# A helical minibinder against a Bacillales NUDIX protein

The target was a NUDIX domain-containing protein from Bacillales, and the sequence used may represent only one domain of it.

Target sequence: MEQKRIREFTATVYVLNEEHNALLFMKRRKPPFAGCFFPPGGHLEPNETPDEAAVREVQEETGYSIRLLSVQVDSNPEPGVVPLAFPINIQLERIDDQHDHIDYIYVGEVLRRERTEAGEEWMWLDAAQLDEEPVPAVIRVVAKRVLQENSSIRGIIALKR

The binder was a 75-residue helical miniprotein.

Starting binder sequence: YRRAYRELMAFLRSYKGFDIFLVILMIAAAEREVREAVERGDSDEEIERLIRELYEAFKEEIARRRAEQAERRRQ

Structure prediction before any mutation:
């Protein structure tokens, strides 16, 4: 009767390079999905907001410092209220028979290319490479959309210049 | 230019019934354009013109996408 699933909060970040034409991916070493490419991300720590976790996970895993591309909804915050960055999506993911992730999904851009190597293989994947490399289908769709929308918006802005 | 900036952001934040994904990226792009204009030393008048141009461009794009969405729903 007690089929209670364990739900954990996570953050995932699609990190744009300086040119905004590629996203940062890591190749998984361990099963399942060894050899597949995933964006950076991980679990929230105690007392951490999702946007804090997003930035921290990228820094820890890749050595890159990032800025989240987002909005703060409240332009007139009351004392003691700090608006958080809006994710592009929040989803419940079934991980296994007992575990779900409540995943906060962000887009970010690199601020500095700090090369703190930790033995992980990190690659910038452009739209063509997203189709060629082993990327899970759901992740590929979102990643390609980030690149496509960003390119479209930049095109609109360039026409006004 | 602060007035024009507030108007642009209010418009984007008030956008209803459409894609939060697109809205977030448009707001981020607008913030980036204004920040870069300030950093290169553009005048207040130049920045205001930039903001008004962004407002019209994003308004047109949102309208275009809304029309496309409505057509697909009829299919």
């Amino acid at each position: 009767m007690e089929q209670k699933r364990i739900r954990e909060f996570t953050a995932t970040v699609y990190v744009l390079n300086e040119e905004h034409n590629a996203l940062l991916f890591m190749k998984r070493r361990k099963p399942p999905f060894a050899g597949c490419f995933f964006p950076p991300g991980g679990h929230l720590e105690p007392n951490e907001t999702p946007d804090e976790a997003a930035v921290r996970e990228v820094q820890e895993e890749t050595g890159y410092s990032i800025r989240l591309l987002s909005v703060q909804v409240d332009s007139n915050p009351e004392p003691g209220v700090v608006p958080l960055a809006f994710p592009i999506n929040i989803q419940l993911e079934r991980i296994d028979d007992q575990h779900d992730h409540i995943d906060y999904i962000y887009v970010g851009e690199v601020l500095r290319r700090e090369r703190t190597e930790a033995g992980e293989e990190w690659m910038w994947l452009d739209a063509a490479q997203l189709d060629e490399e082993p990327v899970p289908a759901v992740i590929r769709v979102v990643a390609k959309r980030v690149l496509q929308e960003n390119s479209s918006i930049r095109g609109i802005i360039a026409l006004k210049r | 230019y602060r007035r024009a900036y507030r108007e642009l952001m209010a418009f984007l934040r008030s956008y209803k019934g459409f894609d939060i994904f697109l809205v977030i990226l448009m707001i981020a792009a607008a913030e980036r354009e204004v920040r870069e204009a300030v950093e290169r030393g553009d005048s207040d008048e130049e920045i205001e013109r930039l903001i008004r141009e962004l407002y019209e461009a994003f308004k047109e794009e949102i309208a275009r996408r809304r029309a496309e969405q409505a057509e697909r729903r009829r299919q």

On one side of the target site lay a loop from L69 to Q72, with F86 and I88 nearby. On the other ran a helical stretch bearing V146, I153, I156 and I157. Charged target residues bordered these surfaces, including R67, E109, R145, E149, K160 and R161. Helix 2 of the binder lay across the site, flanked by helices 1 and 3.

All structures and binding effects described here were computed, not measured. Each candidate was built from, and compared with, the best design so far, called the baseline.

## Charged edges and the central helix

With D19S and R65A in place, the binder was predicted to underperform the baseline by a wide margin. Binder D19, in the loop before helix 2, had formed a salt bridge with target R145, and binder R65, in helix 3, had formed another with target E149. Serine and alanine are short and uncharged, so neither could keep such a pairing. The candidate could not be placed reliably on the target. Loss of the bridges was a plausible cause, although the two changes could not be weighed separately.

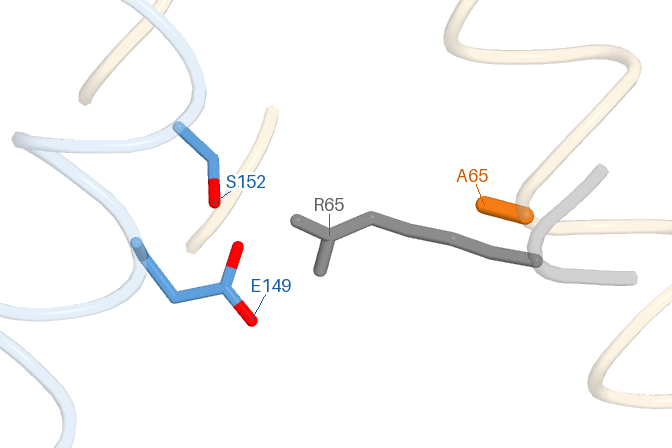
Binder change R65A beside target E149 and S152, with the old side chain in gray, the new one in orange and target residues in blue. Each close-up shows one of several predicted models, with close polar atoms joined by dashes; the text follows the consensus of the predictions, so the two can differ.

The candidate carrying L25I and R40D, both in helix 2, behaved in the model as a binder about equivalent to the baseline. Binder L25 had rested against target E149, and isoleucine kept that contact while also reaching target I153. Binder R40 had sat near the similarly positive target R161, whereas aspartate found no lasting partner. The added hydrophobic contact and the removal of a possible repulsion brought no net benefit, and neither change was kept.

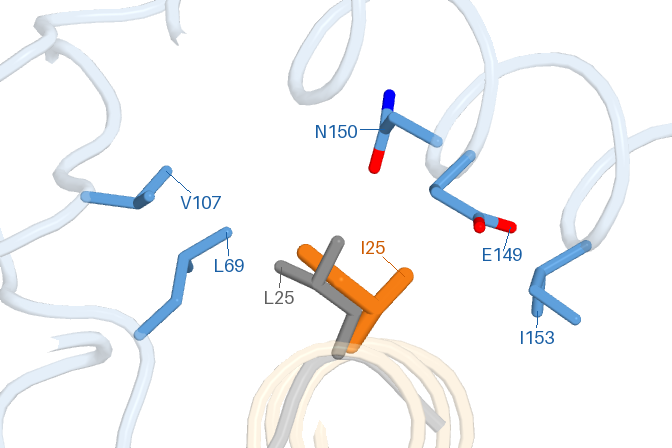
Binder change L25I among target L69, V107, E149, N150 and I153.

There was reason to expect that E31R made binding neither stronger nor weaker. Binder E31, in helix 2, had only grazed target S70, while the longer arginine donated a hydrogen bond to that residue's backbone. Meanwhile, the salt bridge between binder R35 and target E109 disappeared. One polar interaction may simply have offset the other, and the baseline stood.

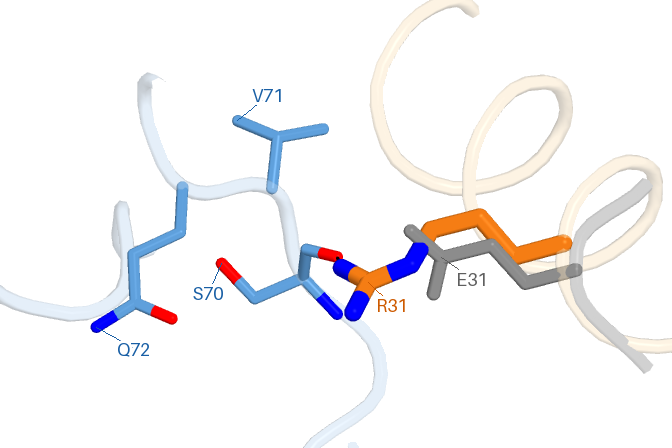
Binder change E31R beside target S70, V71 and Q72.

What M26K and I27L did to predicted binding was weaken it. In helix 2, binder M26 had lain against target I153 and binder I27 against target V71. The candidate gave no trustworthy bound arrangement from which to read new contacts. Placing a charged lysine at a hydrophobic contact seemed the likelier problem, but leucine branches differently from isoleucine and could also have disturbed the fit.

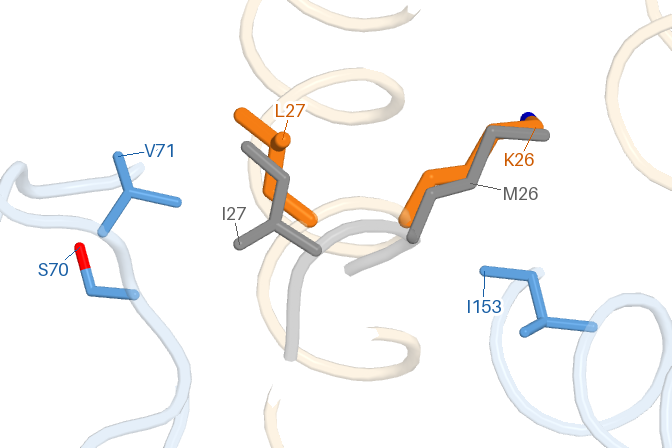
Binder changes M26K and I27L near target S70, V71 and I153.

With R65W in place, the modelled binder underperformed the baseline. Tryptophan offered a large, neutral ring where binder R65 had paired with the negative target E149, and the docking became uncertain. Because this change came alone, it showed that the design was sensitive to position 65 itself. Together with the earlier alanine candidate, it suggested a need for a long, positive side chain that bulk could not meet.

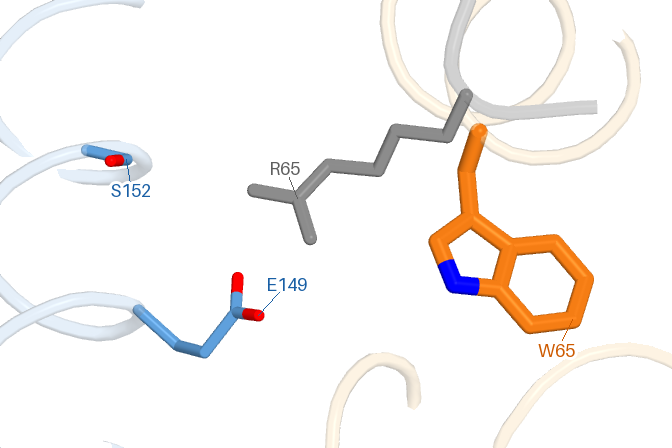
Binder change R65W next to target E149 and S152.

The candidate with R35D and R65P behaved as a compromised binder in the prediction. Binder R35, in helix 2, had bridged to target E109 while lying close to the positive target R67, and aspartate reversed its charge. Proline at binder position 65 removed the partner for target E149 and may also have distorted helix 3. No dependable complex emerged. Since replacing R65 alone had already been harmful, the result said little about R35D, and the starting design remained the baseline.

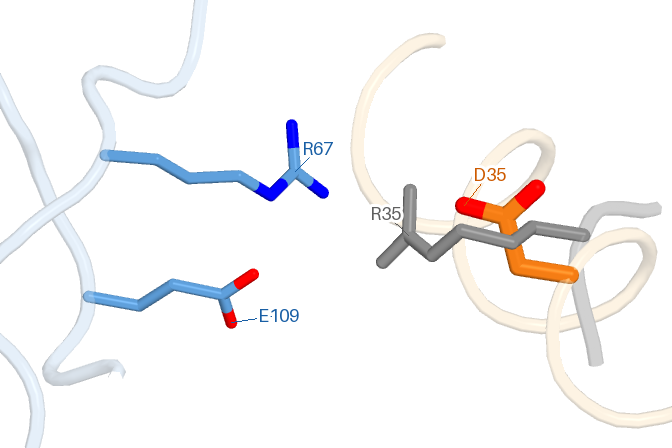
Binder change R35D with target R67 and E109.

## The surface around target V71 and I88

There was reason to expect that I24T made binding much stronger. Binder I24, in helix 2, had contacted target S70, V71, F86 and I88, whereas the smaller threonine settled against target L69 and I88. Binder K16 and I20 both gained contact with target V71, and I20 also reached target I88, although binder R35 lost its bridge to target E109.

Threonine branches close to the backbone, as isoleucine does, but takes up less room. The new neighboring contacts suggested that this let the binder seat better against the target loop. No hydrogen bond from the threonine to the target appeared to account for the gain. This candidate became the baseline.

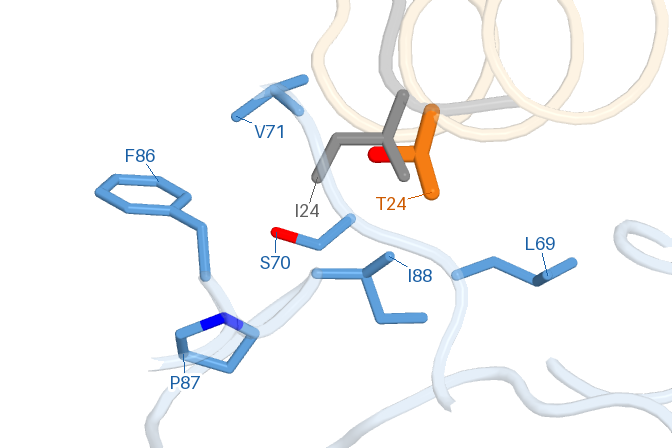
Binder change I24T among target L69, S70, V71, F86, P87 and I88.

What F21I and R35E did to computed binding was strengthen it. In this baseline, binder F21, early in helix 2, touched target I88, V142, R145 and V146, and isoleucine retained all but V142. Glutamate at binder position 35 had no persistent partner, but it removed a positive charge from beside target R67.

Elsewhere, binder R13 exchanged its contact with target Q72 for a hydrogen bond to the backbone of target V71. Binder K16 reached target F86, and binder L22 met target I153. A more compact side chain, reduced repulsion or both could have been responsible. Both changes joined I24T in the new baseline.

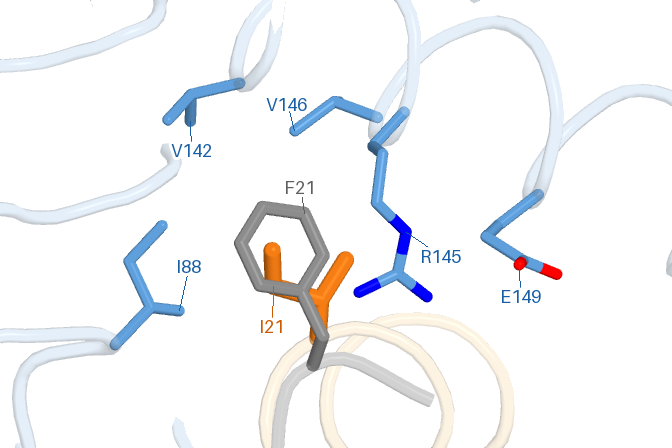
Binder change F21I beside target I88, V142, R145, V146 and E149.

With K16A and D44E in place, the binder was predicted to roughly match the baseline. Binder K16, in helix 1, had leaned on target V71 and F86, while alanine only brushed V71. At binder position 44, in helix 3, neither acidic residue engaged the target consistently. The lysine's contacts therefore seemed dispensable, and the changes were not retained.

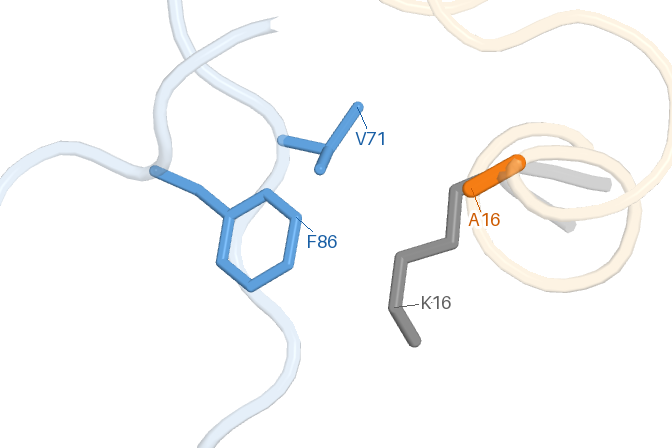
Binder change K16A near target V71 and F86.

Variant T24A behaved as a severely compromised binder in the model. Binder T24 had fitted against target L69 and I88, but alanine made only glancing contact with target L69 and V71. The hydrogen bond from binder R13 to target V71 was lost, as was the contact between binder K16 and target F86. Making position 24 smaller thus helped only up to a point. Alanine probably left too little side chain to fill the space and steady its neighbors.

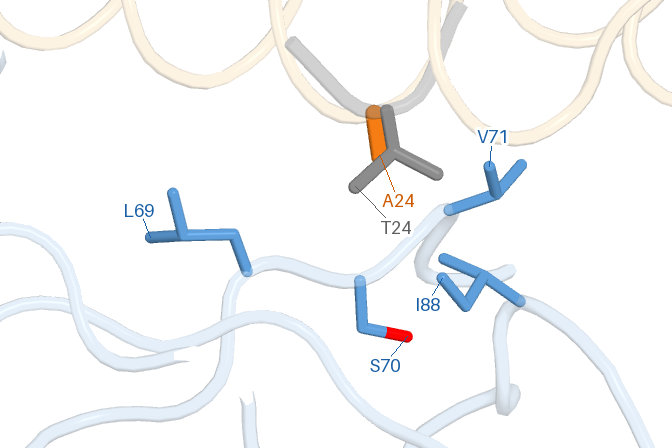
Binder change T24A facing target L69, S70, V71 and I88.

## The polar rim

There was reason to expect that E31R, made this time on the updated baseline, left binding about as strong as before. Here binder E31 had formed a salt bridge with target R67. Arginine lay against R67 instead, bringing like charges together, but binder E35 took over the bridge. That handover may have cushioned the charge reversal. The change was again left out.

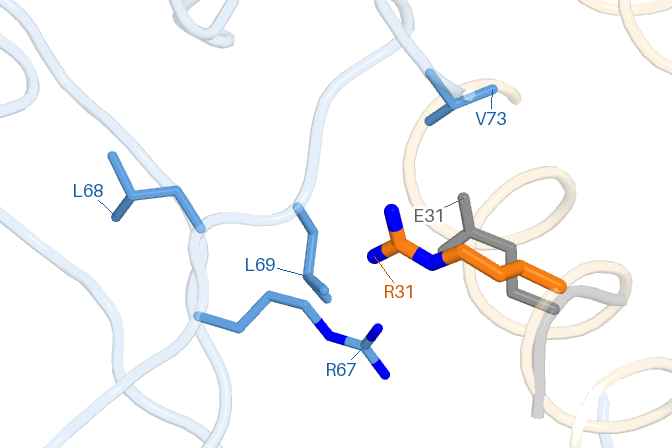
Binder change E31R with target R67, L68, L69 and V73.

What Q69R did to predicted binding was leave it essentially as it was. Binder position 69, late in helix 3, made no sustained contact with the target as either glutamine or arginine. Binder R13 picked up a contact with target Q72, but without evident benefit, so the baseline was unchanged.

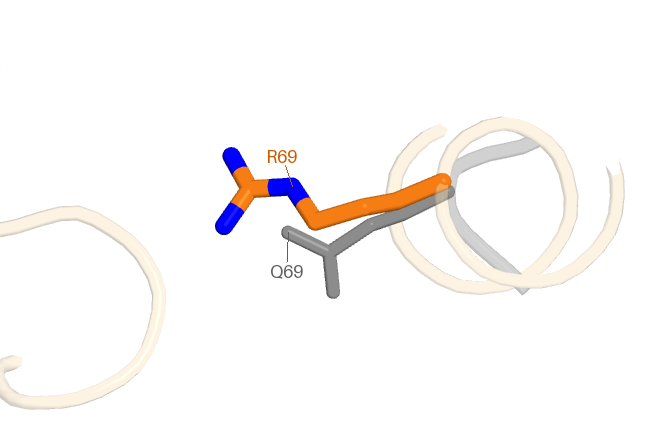
Binder change Q69R, with no target residue close enough to be drawn.

With E60R in place, the computed binder roughly matched the baseline. Binder E60, in helix 3, had paired with target K160, and arginine turned that attraction into a close approach of positive charges. The bond from binder R13 to the backbone of target V71 also vanished. These losses did not explain the neutral result, though salt bridges exposed to water often contribute little. E60 was kept.

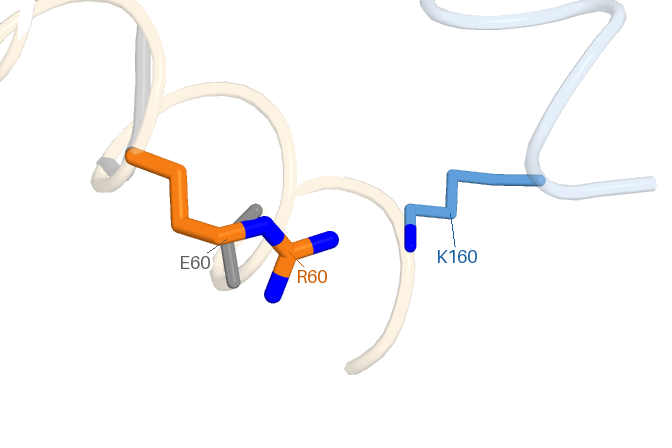
Binder change E60R beside target K160.

## The hydrophobic face of helix 2

The candidate with T24I and K59R behaved as a far poorer binder than the baseline in the prediction. The restored isoleucine at binder position 24 touched target L69, S70 and V107, but gave up threonine's contact with target I88. Binder I21 gained contact with target E149, while binder R13 lost its bond to target V71 and binder K16 left target V71 and F86.

Binder position 59, in helix 3, had no regular target partner before or after. Although the changes came together, the earlier result for I24T pointed to position 24, where the extra bulk probably shifted how the binder sat.

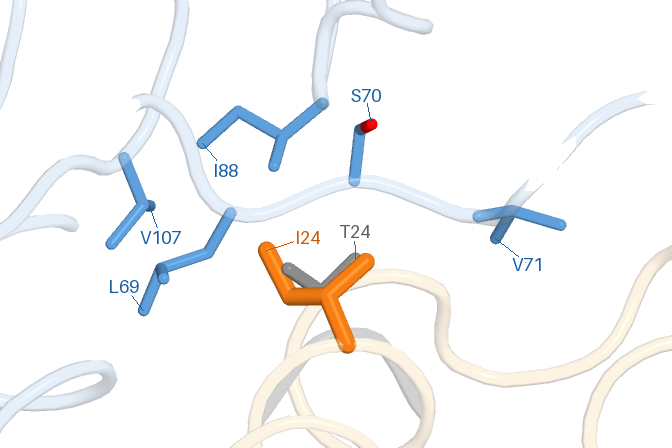
Binder change T24I among target L69, S70, V71, I88 and V107.

There was reason to expect that I21V neither strengthened nor weakened binding appreciably. Binder I21 had contacted target I88, R145 and V146, and valine, shorter by one carbon, held on to I88 and R145. The position appeared to tolerate this small trim, but without an advantage the baseline kept isoleucine.

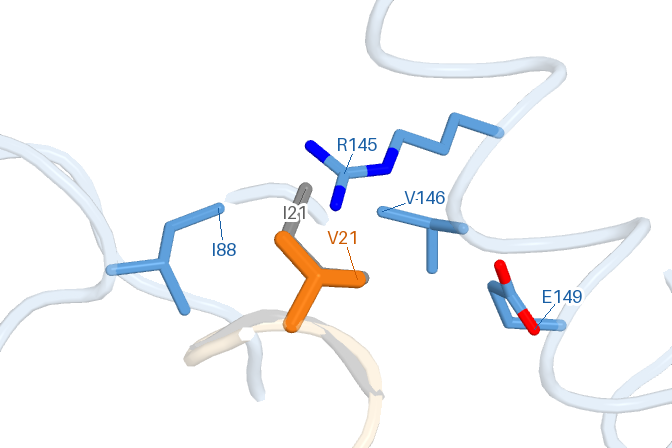
Binder change I21V near target I88, R145, V146 and E149.

What L25F did to modelled binding was weaken it. Binder L25 had sat against target V146, E149 and N150. Phenylalanine kept these contacts and extended to target L16, L69, V107 and I153, while binder I21 reached target E149 and binder A29 reached target I157. However, binder R13 lost its hydrogen bond to target V71, and binder K16 parted from target V71 and F86. The ring may have wedged the binder into a less favorable position despite its broader reach, and it was not kept.

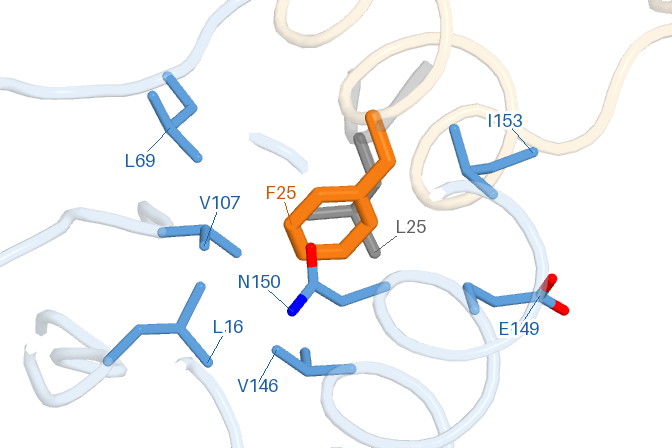
Binder change L25F among target L16, L69, V107, V146, E149, N150 and I153.

## The whole interface

The best design overall carried F21I, I24T and R35E. It was predicted to bind far better than the starting design, and its interface was modelled with confidence.

Final binder sequence: YRRAYRELMAFLRSYKGFDIILVTLMIAAAEREVEEAVERGDSDEEIERLIRELYEAFKEEIARRRAEQAERRRQ

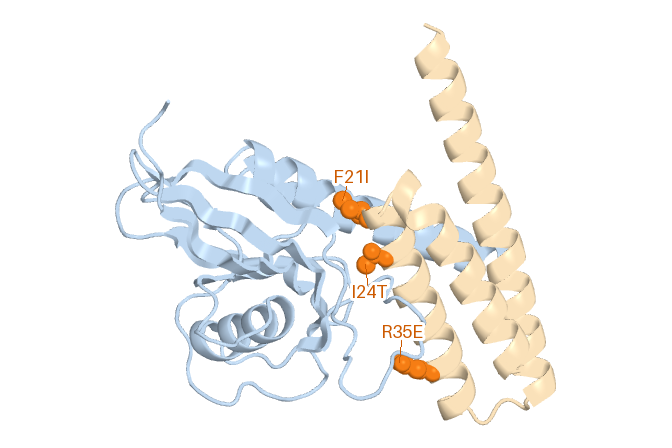
The final complex, with the target in pale blue, the binder in pale orange and side chains that differ from the start as orange spheres.

## What this target wants from a binder

The predictions favored a closely fitted, mostly hydrophobic face on helix 2. Binder position 24, against target L69 and I88, did best with a small, branched threonine, while alanine appeared too small and isoleucine too large. Binder position 21 accommodated isoleucine or valine against target I88. Position 25 tolerated leucine or isoleucine, the latter tried only alongside another change, but phenylalanine fared worse.

In the final model, binder I20, V23 and I27 covered target V71, while binder L22, M26, L54 and F58 covered the patch formed by target I153 and I157. These contacts suggested keeping nonpolar side chains there, though none was tested by a single change.

Among the charges, the predictions most clearly favored arginine at binder position 65, opposite target E149. Keeping binder D19 opposite target R145 and a glutamate at binder position 35, near target R67, also seemed prudent, although neither effect was isolated. Binder positions 31 and 60 tolerated charge reversal. The main things to avoid were losing R65, overfilling or hollowing out the center of the interface, and assuming that more contacts would mean stronger predicted binding.